The target is a DUF4258 domain-containing protein.

Target sequence: MELTIENLRTLASSGQIFLTAHSQARLYERGILLADIRQAIQSGKIIEYRPEDYRCPSCLVLGVNLAGRWLHVVCGIHEDALWIITAYWPDLDHWNATYTERKKKGE

Starting nanobody binder, numbered sequentially rather than by an antibody scheme: QVQLVESGGGLVQPGGSLRLSCAASGRGIDKYPLNWVRQPPGKGLEWVSGINGDINMTTYADSVEGRFTIIRDNDKKMVYLQMTSLKTEDTAVYYCARTEPRGSEFDYEGQGTQVTVSS

Co-folded model of the target and the binder:
């Protein structure tokens, strides 16, 4: 299954969203629920592709939760299943005001 | 400084339509996501719709998806909310707001515009 926003939405709608225990702990610490991730994928767009990511191709999705809060979701498709690598509330220290472009570092 | 001024509210029957307007001015206003939020009688603020102009991305709360359309006109410095198929539960004061930098609150300064949906 190709890594496209259409395929991500399909898998998210089926309720088959997988995380590692490590990823789950980080999402808990950040106050990010699976409902937030599902909504962000359903409402969102892929803004980066990571074809050489460590275990499988992944992408960065920008979307919103049900309360209108912007969310970044890093995810991939492996064996026709949706895997959440990480998610976070983007900040203006590292991202522009629309959360679409990374800010240049002071190097 | 950013200024957001709402207008276009009124009394309408269920099933009716209204178009709300938000006059948006200030430095860099086009670089922030803009939102419509609402406050129903006796309730807290509820997010309705948002627009991220850089990537032409529009978003909607589940309760209004398919009925409301957010539109941004950068030339006129206006954001609109086109509402159709209005229901009594859409009754509220509607505000135009920026997303706060932390993303969990909304920054609005206007008086809002009252929408009342009643037979």
């Amino acid at each position: 299954m190709e890594l496209t926003i259409e395929n991500l939405r399909t898998l998210a709608s089926s309720g088959q969203i997988f995380l590692t225990a490590h990823s789950q702990a980080r999402l808990y610490e950040r106050g990010i629920l699976l409902a937030d991730i599902r909504q962000a994928i359903q409402s969102g767009k892929i803004i980066e592709y990571r074809p050489e990511d460590y275990r499988c191709p992944s992408c960065l999705v920008l979307g919103v939760n049900l309360a209108g809060r912007w969310l970044h979701v890093v995810c991939g498709i492996h064996e026709d299943a949706l895997w959440i690598i990480t998610a976070y509330w983007p900040d203006l220290d590292h991202w522009n005001a629309t959360y679409t472009e990374r800010k240049k570092k002071g190097e | 400084q950013v200024q957001l001024v709402e207008s276009g509210g009124g009394l309408v029957q269920p099933g009716g339509s209204l178009r709300l307007s938000c006059a948006a001015s200030g430095r860099g206003i086009d670089k922030y996501p803009l939102n419509w939020v609402r406050q129903p009688p006796g309730k807290g603020l509820e997010w309705v719709s948002g627009i991220n102009g850089d990537i032409n991305m529009t978003t909607y709360a589940d309760s209004v998806e398919g009925r409301f359309t957010i539109i941004r006109d950068n030339d006129k410095k206006m954001v609109y909310l086109q509402m159709t198929s209005l229901k009594t539960e859409d009754t509220a004061v509607y505000y135009c707001a920026r997303t706060e930098p932390r993303g969990s609150e909304f920054d609005y300064e206007g008086q809002g515009t009252q929408v009342t949906v009643s037979s």

All structures and binding effects described here are computed, not measured.

What happens when the binder takes Y32->T and T99->A together? The starting design has no reliable placement on the target, so neither old residue has assignable contacts.

Prediction: The pair is computed to be unfavorable. The placement stays uncertain, leaving no contacts to explain why, and the starting design remains the parent, the best design so far.

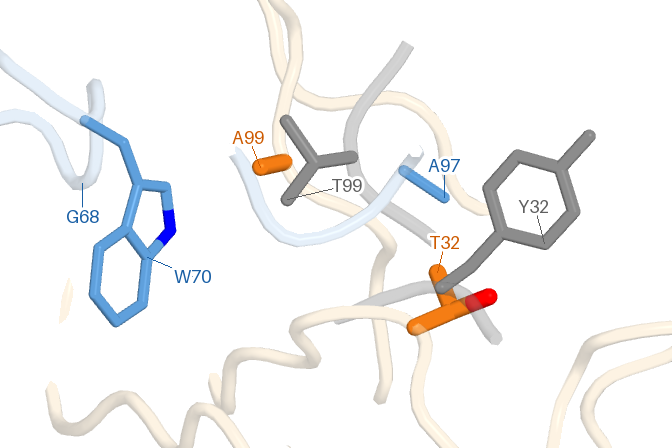
Binder Y32->T and T99->A near target G68, W70 and A97, with old side chains gray, new ones orange and target residues blue. Here and below, any dashes link polar atoms that lie close in one sampled model; a bond that most other predictions lack is treated as absent in the text.

Does S104->N, which swaps a hydroxyl for an amide, make a difference? The partners of binder S104 are likewise unknown.

Prediction: Modeled binding is about unchanged, and the parent stays. The new asparagine rests against target R69, apparently to little effect.

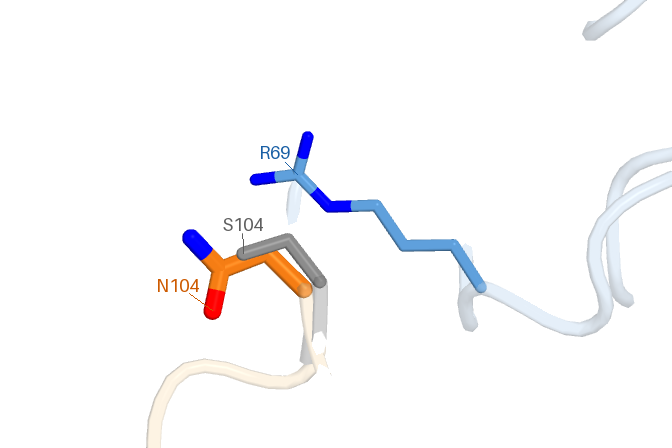
Binder S104->N beside target R69.

How does the binder respond to D54->A, which removes a negative charge? The aspartate has no dependable contacts to compare.

Prediction: Computed affinity rises, and this variant becomes the parent. Binder A54 sits against target T98, where a small neutral group may be easier to bury than a carboxylate.

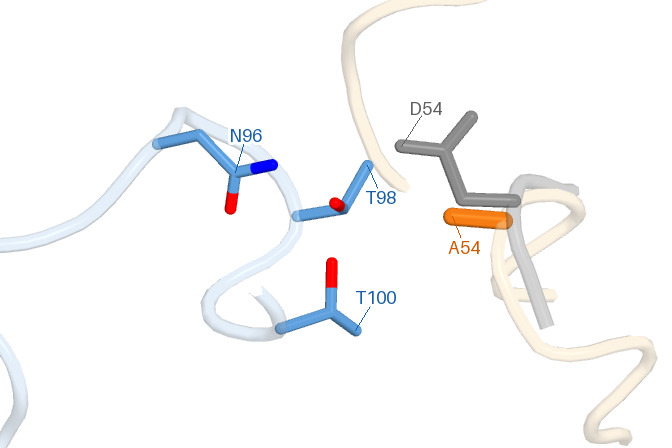
Binder D54->A with target N96, T98 and T100.

What does M57->L do? Binder M57 lies against target G44, K45, G63 and W70.

Prediction: Predicted binding is improved, so the substitution is carried forward. Leucine keeps only target K45 and W70 as partners. Its shorter, less flexible side chain may fit beside the tryptophan at a lower cost in lost motion.

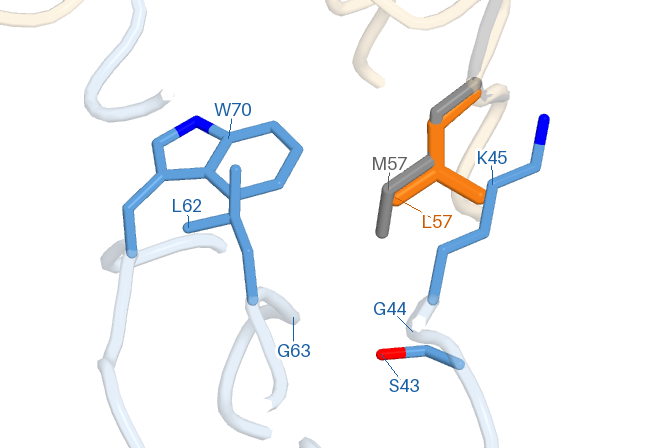
Binder M57->L with target G44, K45, G63 and W70.

How do Y32->F and G103->N fare together? Binder Y32 grazes target A97 and T98, while binder G103 just reaches target R69.

Prediction: Modeled affinity falls sharply, and the parent is kept. The variant has no reliable placement. Glycine's backbone freedom or tyrosine's hydroxyl may support the binding loops, but this trial cannot separate them.

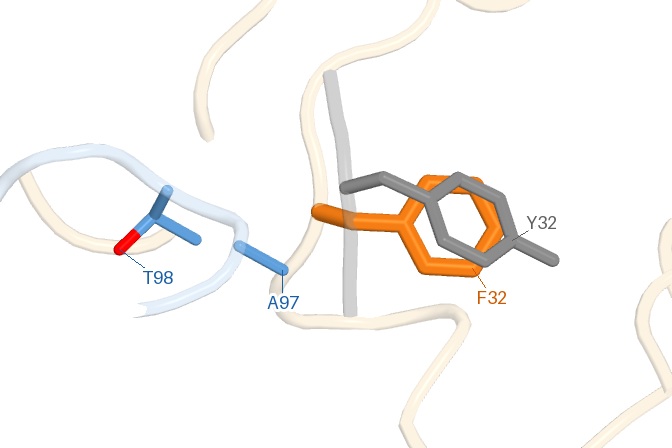
Binder Y32->F near target A97 and T98.

What follows from I55->Y? Binder I55 contacts target L62 and T100, and its backbone hydrogen-bonds to target K45.

Prediction: The substitution is computed to be strongly unfavorable and is dropped. The binder no longer docks convincingly, perhaps because tyrosine's ring is too large for the space isoleucine fills.

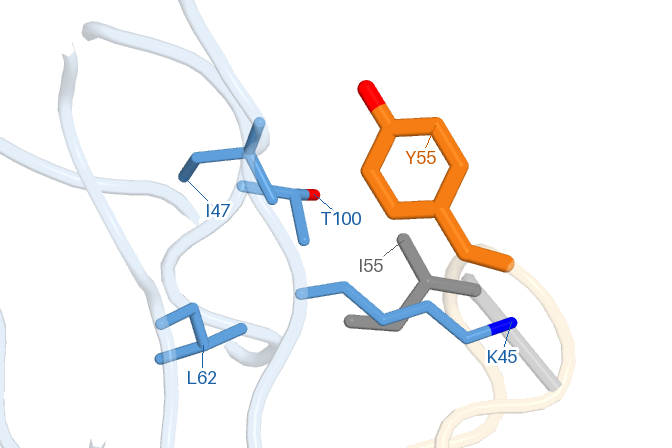
Binder I55->Y among target K45, I47, L62 and T100.

What is the effect of P33->I? Binder P33 leans on target W70.

Prediction: Predicted affinity rises, giving a new parent. I33 keeps target W70 and adds T98 and Y99, suggesting that the branched hydrocarbon fills this aromatic patch more fully. Binder T59 also meets target W70, and binder A54 takes over from I55 against target T100.

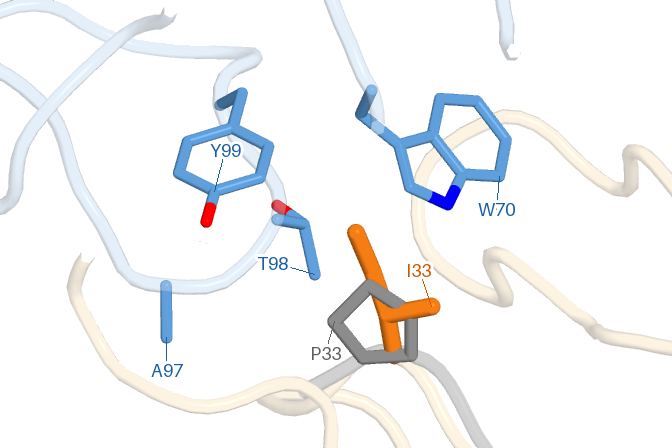
Binder P33->I with target W70, A97, T98 and Y99.

What if N52->I is combined with F106->I? Binder N52 contacts target W70 and T98 and hydrogen-bonds to the T98 backbone. Binder F106 brushes target A67 and G68.

Prediction: Computed binding is greatly reduced, and neither substitution is kept. No dependable complex emerges. Isoleucine's side chain cannot replace the amide's hydrogen bond, a plausible cause, although losing the aromatic ring may also matter.

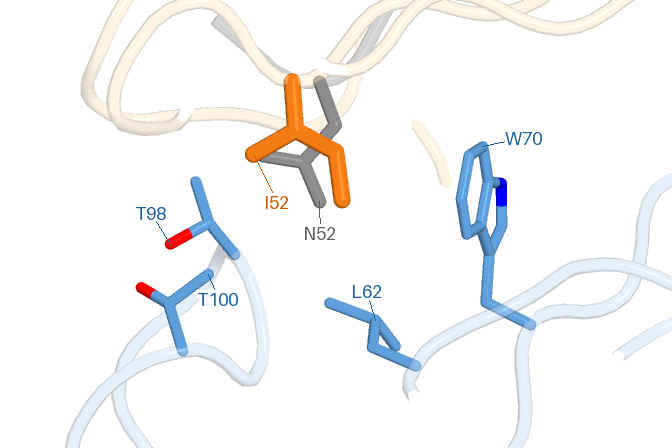
Binder N52->I with target L62, W70, T98 and T100.

How does S104->N behave in the present parent? Here binder S104 touches target R69.

Prediction: Again, predicted binding is essentially unchanged, and the parent stands. Asparagine meets the same arginine and seems to offer nothing beyond what serine does.

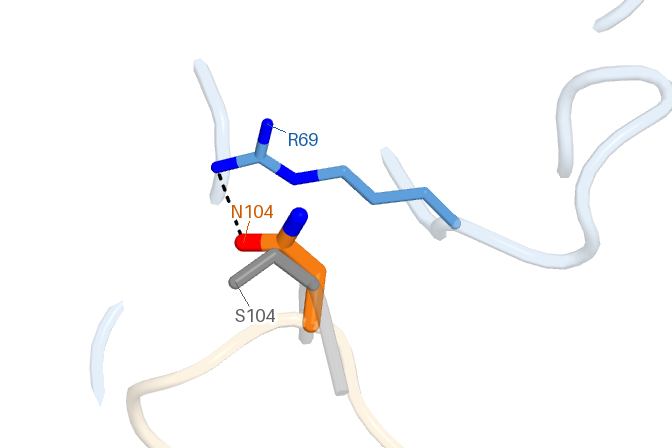
Binder S104->N next to target R69.

What comes of pairing I33->E with G103->Q? Binder I33 nestles against target W70, T98 and Y99, and binder G103 skims target R69 and Y99.

Prediction: A large fall in modeled affinity leaves the parent in place. The binder's position becomes uncertain. Burying a charge among aromatic rings is probably costly, but the loss of glycine could contribute too.

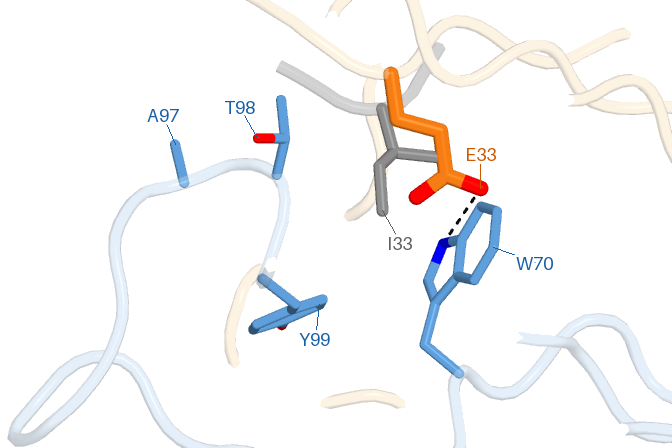
Binder I33->E with target W70, A97, T98 and Y99.

Do K31->V and S104->D, which make the binder more negative, shift the result? Binder K31 lightly touches target A97 and T98, and binder S104 contacts target R69.

Prediction: The pair is computed to be roughly neutral and is not adopted. Both positions keep their partners, though binder A54 loses target T100. Placing aspartate beside arginine brings no evident net gain in this combination.

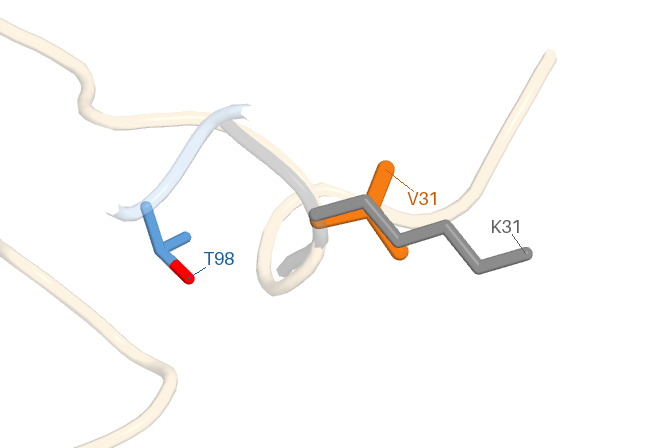
Binder K31->V near target T98.

What happens when A54->Q accompanies I55->Y? Binder A54 meets target T98 and T100. Binder I55 lies against target K45, I47 and L62, with its backbone hydrogen-bonded to K45.

Prediction: Predicted binding is severely reduced, so the parent stays. The variant lacks a trustworthy placement. Since I55->Y alone behaves similarly in an earlier parent, tyrosine may be cause enough, and glutamine's effect is unresolved.

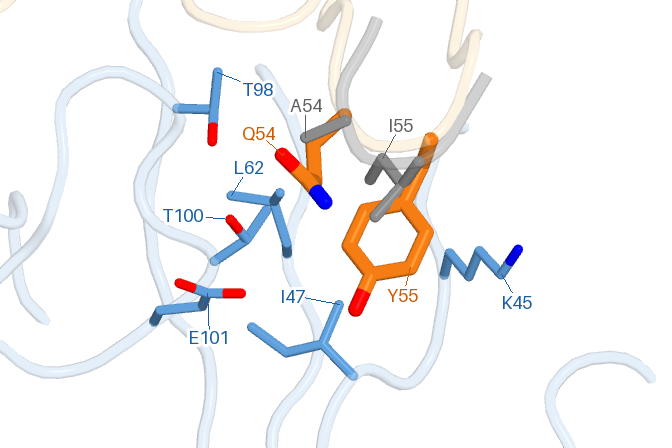
Binder A54->Q and I55->Y with target K45, I47, L62, T98 and T100.

Where do N52->D and F106->V lead? Binder N52 touches target W70 and T98 and hydrogen-bonds to the latter's backbone, while binder F106 grazes target A67 and G68.

Prediction: Computed affinity falls steeply, and the pair is discarded. No clear docking remains. Aspartate resembles asparagine in shape but lacks its hydrogen-bond donor, which may explain this, although position 106 again changes alongside it.

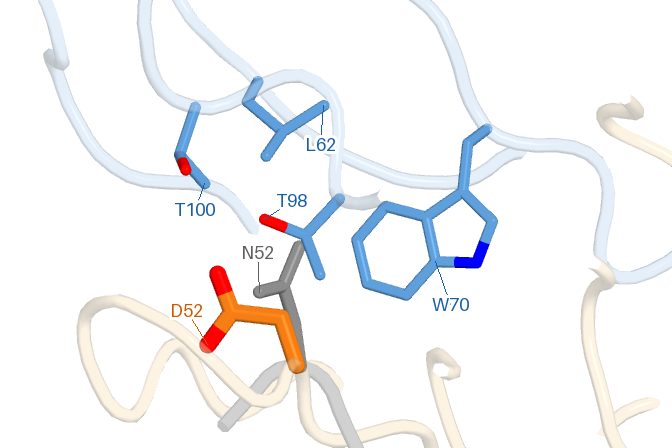
Binder N52->D with target L62, W70, T98 and T100.

What do T99->L and E100->N do together? Binder T99 has only glancing contact with target W70 and Y99, as does binder E100 with target Y99.

Prediction: The pair is computed to be favorable, and both enter the parent. Binder L99 only brushes target G68, W70 and Y99, and binder N100 has no stable target partner. Nearby, however, the binder's backbone gains hydrogen bonds from P101 to the backbone of target L92 and from G103 to target R69. A repositioned loop may thus outweigh the contacts that binder A54, L57 and S104 lose with target T100, K45 and R69, respectively. Neither substitution can be credited alone.

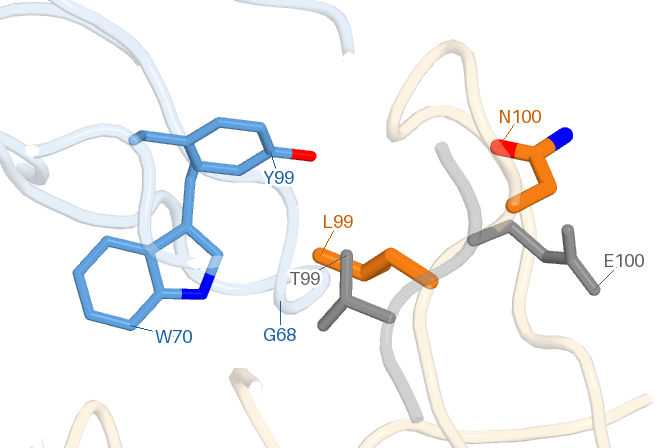
Binder T99->L and E100->N near target G68, W70 and Y99.

What if I33->P now restores the starting proline? Binder I33 still contacts target W70, T98 and Y99.

Prediction: Modeled binding is reduced, so isoleucine stays. Proline keeps target W70 and T98 but misses Y99, supporting the idea that reach matters here. Binder T59 and D62 also lose target W70 and L66, respectively. Gains elsewhere apparently fail to compensate: binder W47 meets target V64, binder I55 meets target I47, and the binder N56 backbone hydrogen-bonds to target K45.

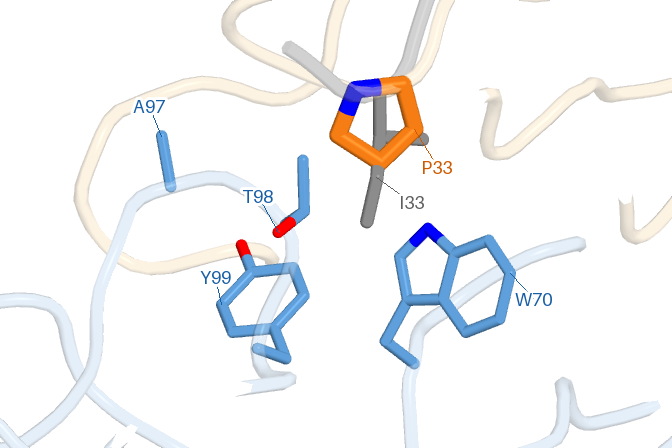
Binder I33->P with target W70, A97, T98 and Y99.

Does D30->H alter anything? Binder D30 makes only faint contact with target T98.

Prediction: Predicted affinity holds about level, and the parent is retained. Histidine touches target T98 just as faintly, suggesting a peripheral position. Binder Y32 loses its contact with target A97, and binder G103 its hydrogen bond to target R69, at no clear net cost.

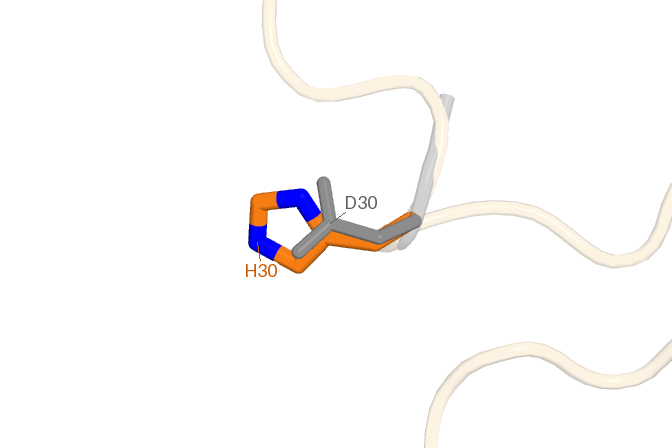
Binder D30->H, with no target residue close enough to be drawn.

The best design overall carries P33->I, D54->A, M57->L, T99->L and E100->N. Its predicted binding is greatly improved over the start, with moderate confidence in the modeled interface.

Final sequence: QVQLVESGGGLVQPGGSLRLSCAASGRGIDKYILNWVRQPPGKGLEWVSGINGAINLTTYADSVEGRFTIIRDNDKKMVYLQMTSLKTEDTAVYYCARLNPRGSEFDYEGQGTQVTVSS

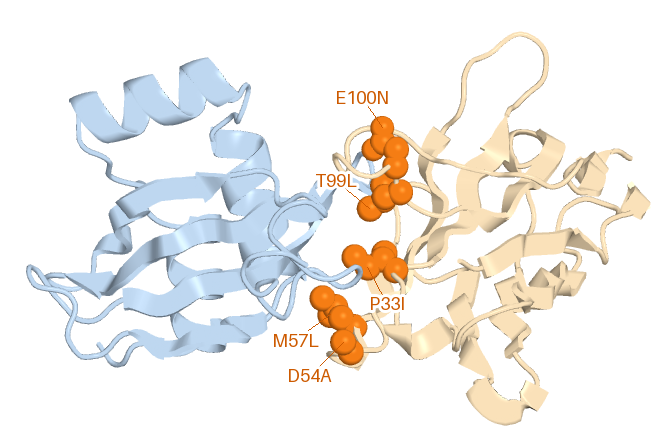
The final complex, with the target pale blue, the binder pale orange and side chains that differ from the start as orange spheres.

The predictions favor a binder that covers target W70 and its neighbors with well-fitting nonpolar side chains: isoleucine at 33 reaching target Y99, leucine at 57, a small alanine at 54 against target T98, and isoleucine at 55 against target L62. Binder W47, T59, D62 and F106 extend the interface over target V64 and L66 to G68, although none is varied alone.

They also favor keeping asparagine at binder 52, hydrogen-bonded to the target T98 backbone, and pairing binder L99 with N100. Binder backbone hydrogen bonds at 55, 101 and 103 complete the modeled interface, while positions 30, 31 and 104 tolerate the substitutions tried.

The predictions argue against tyrosine at binder 55, proline at 33 and aspartate at 54. Glutamate at 33 and replacements of binder Y32, N52, G103 or F106 also look risky, though that evidence comes only from paired substitutions.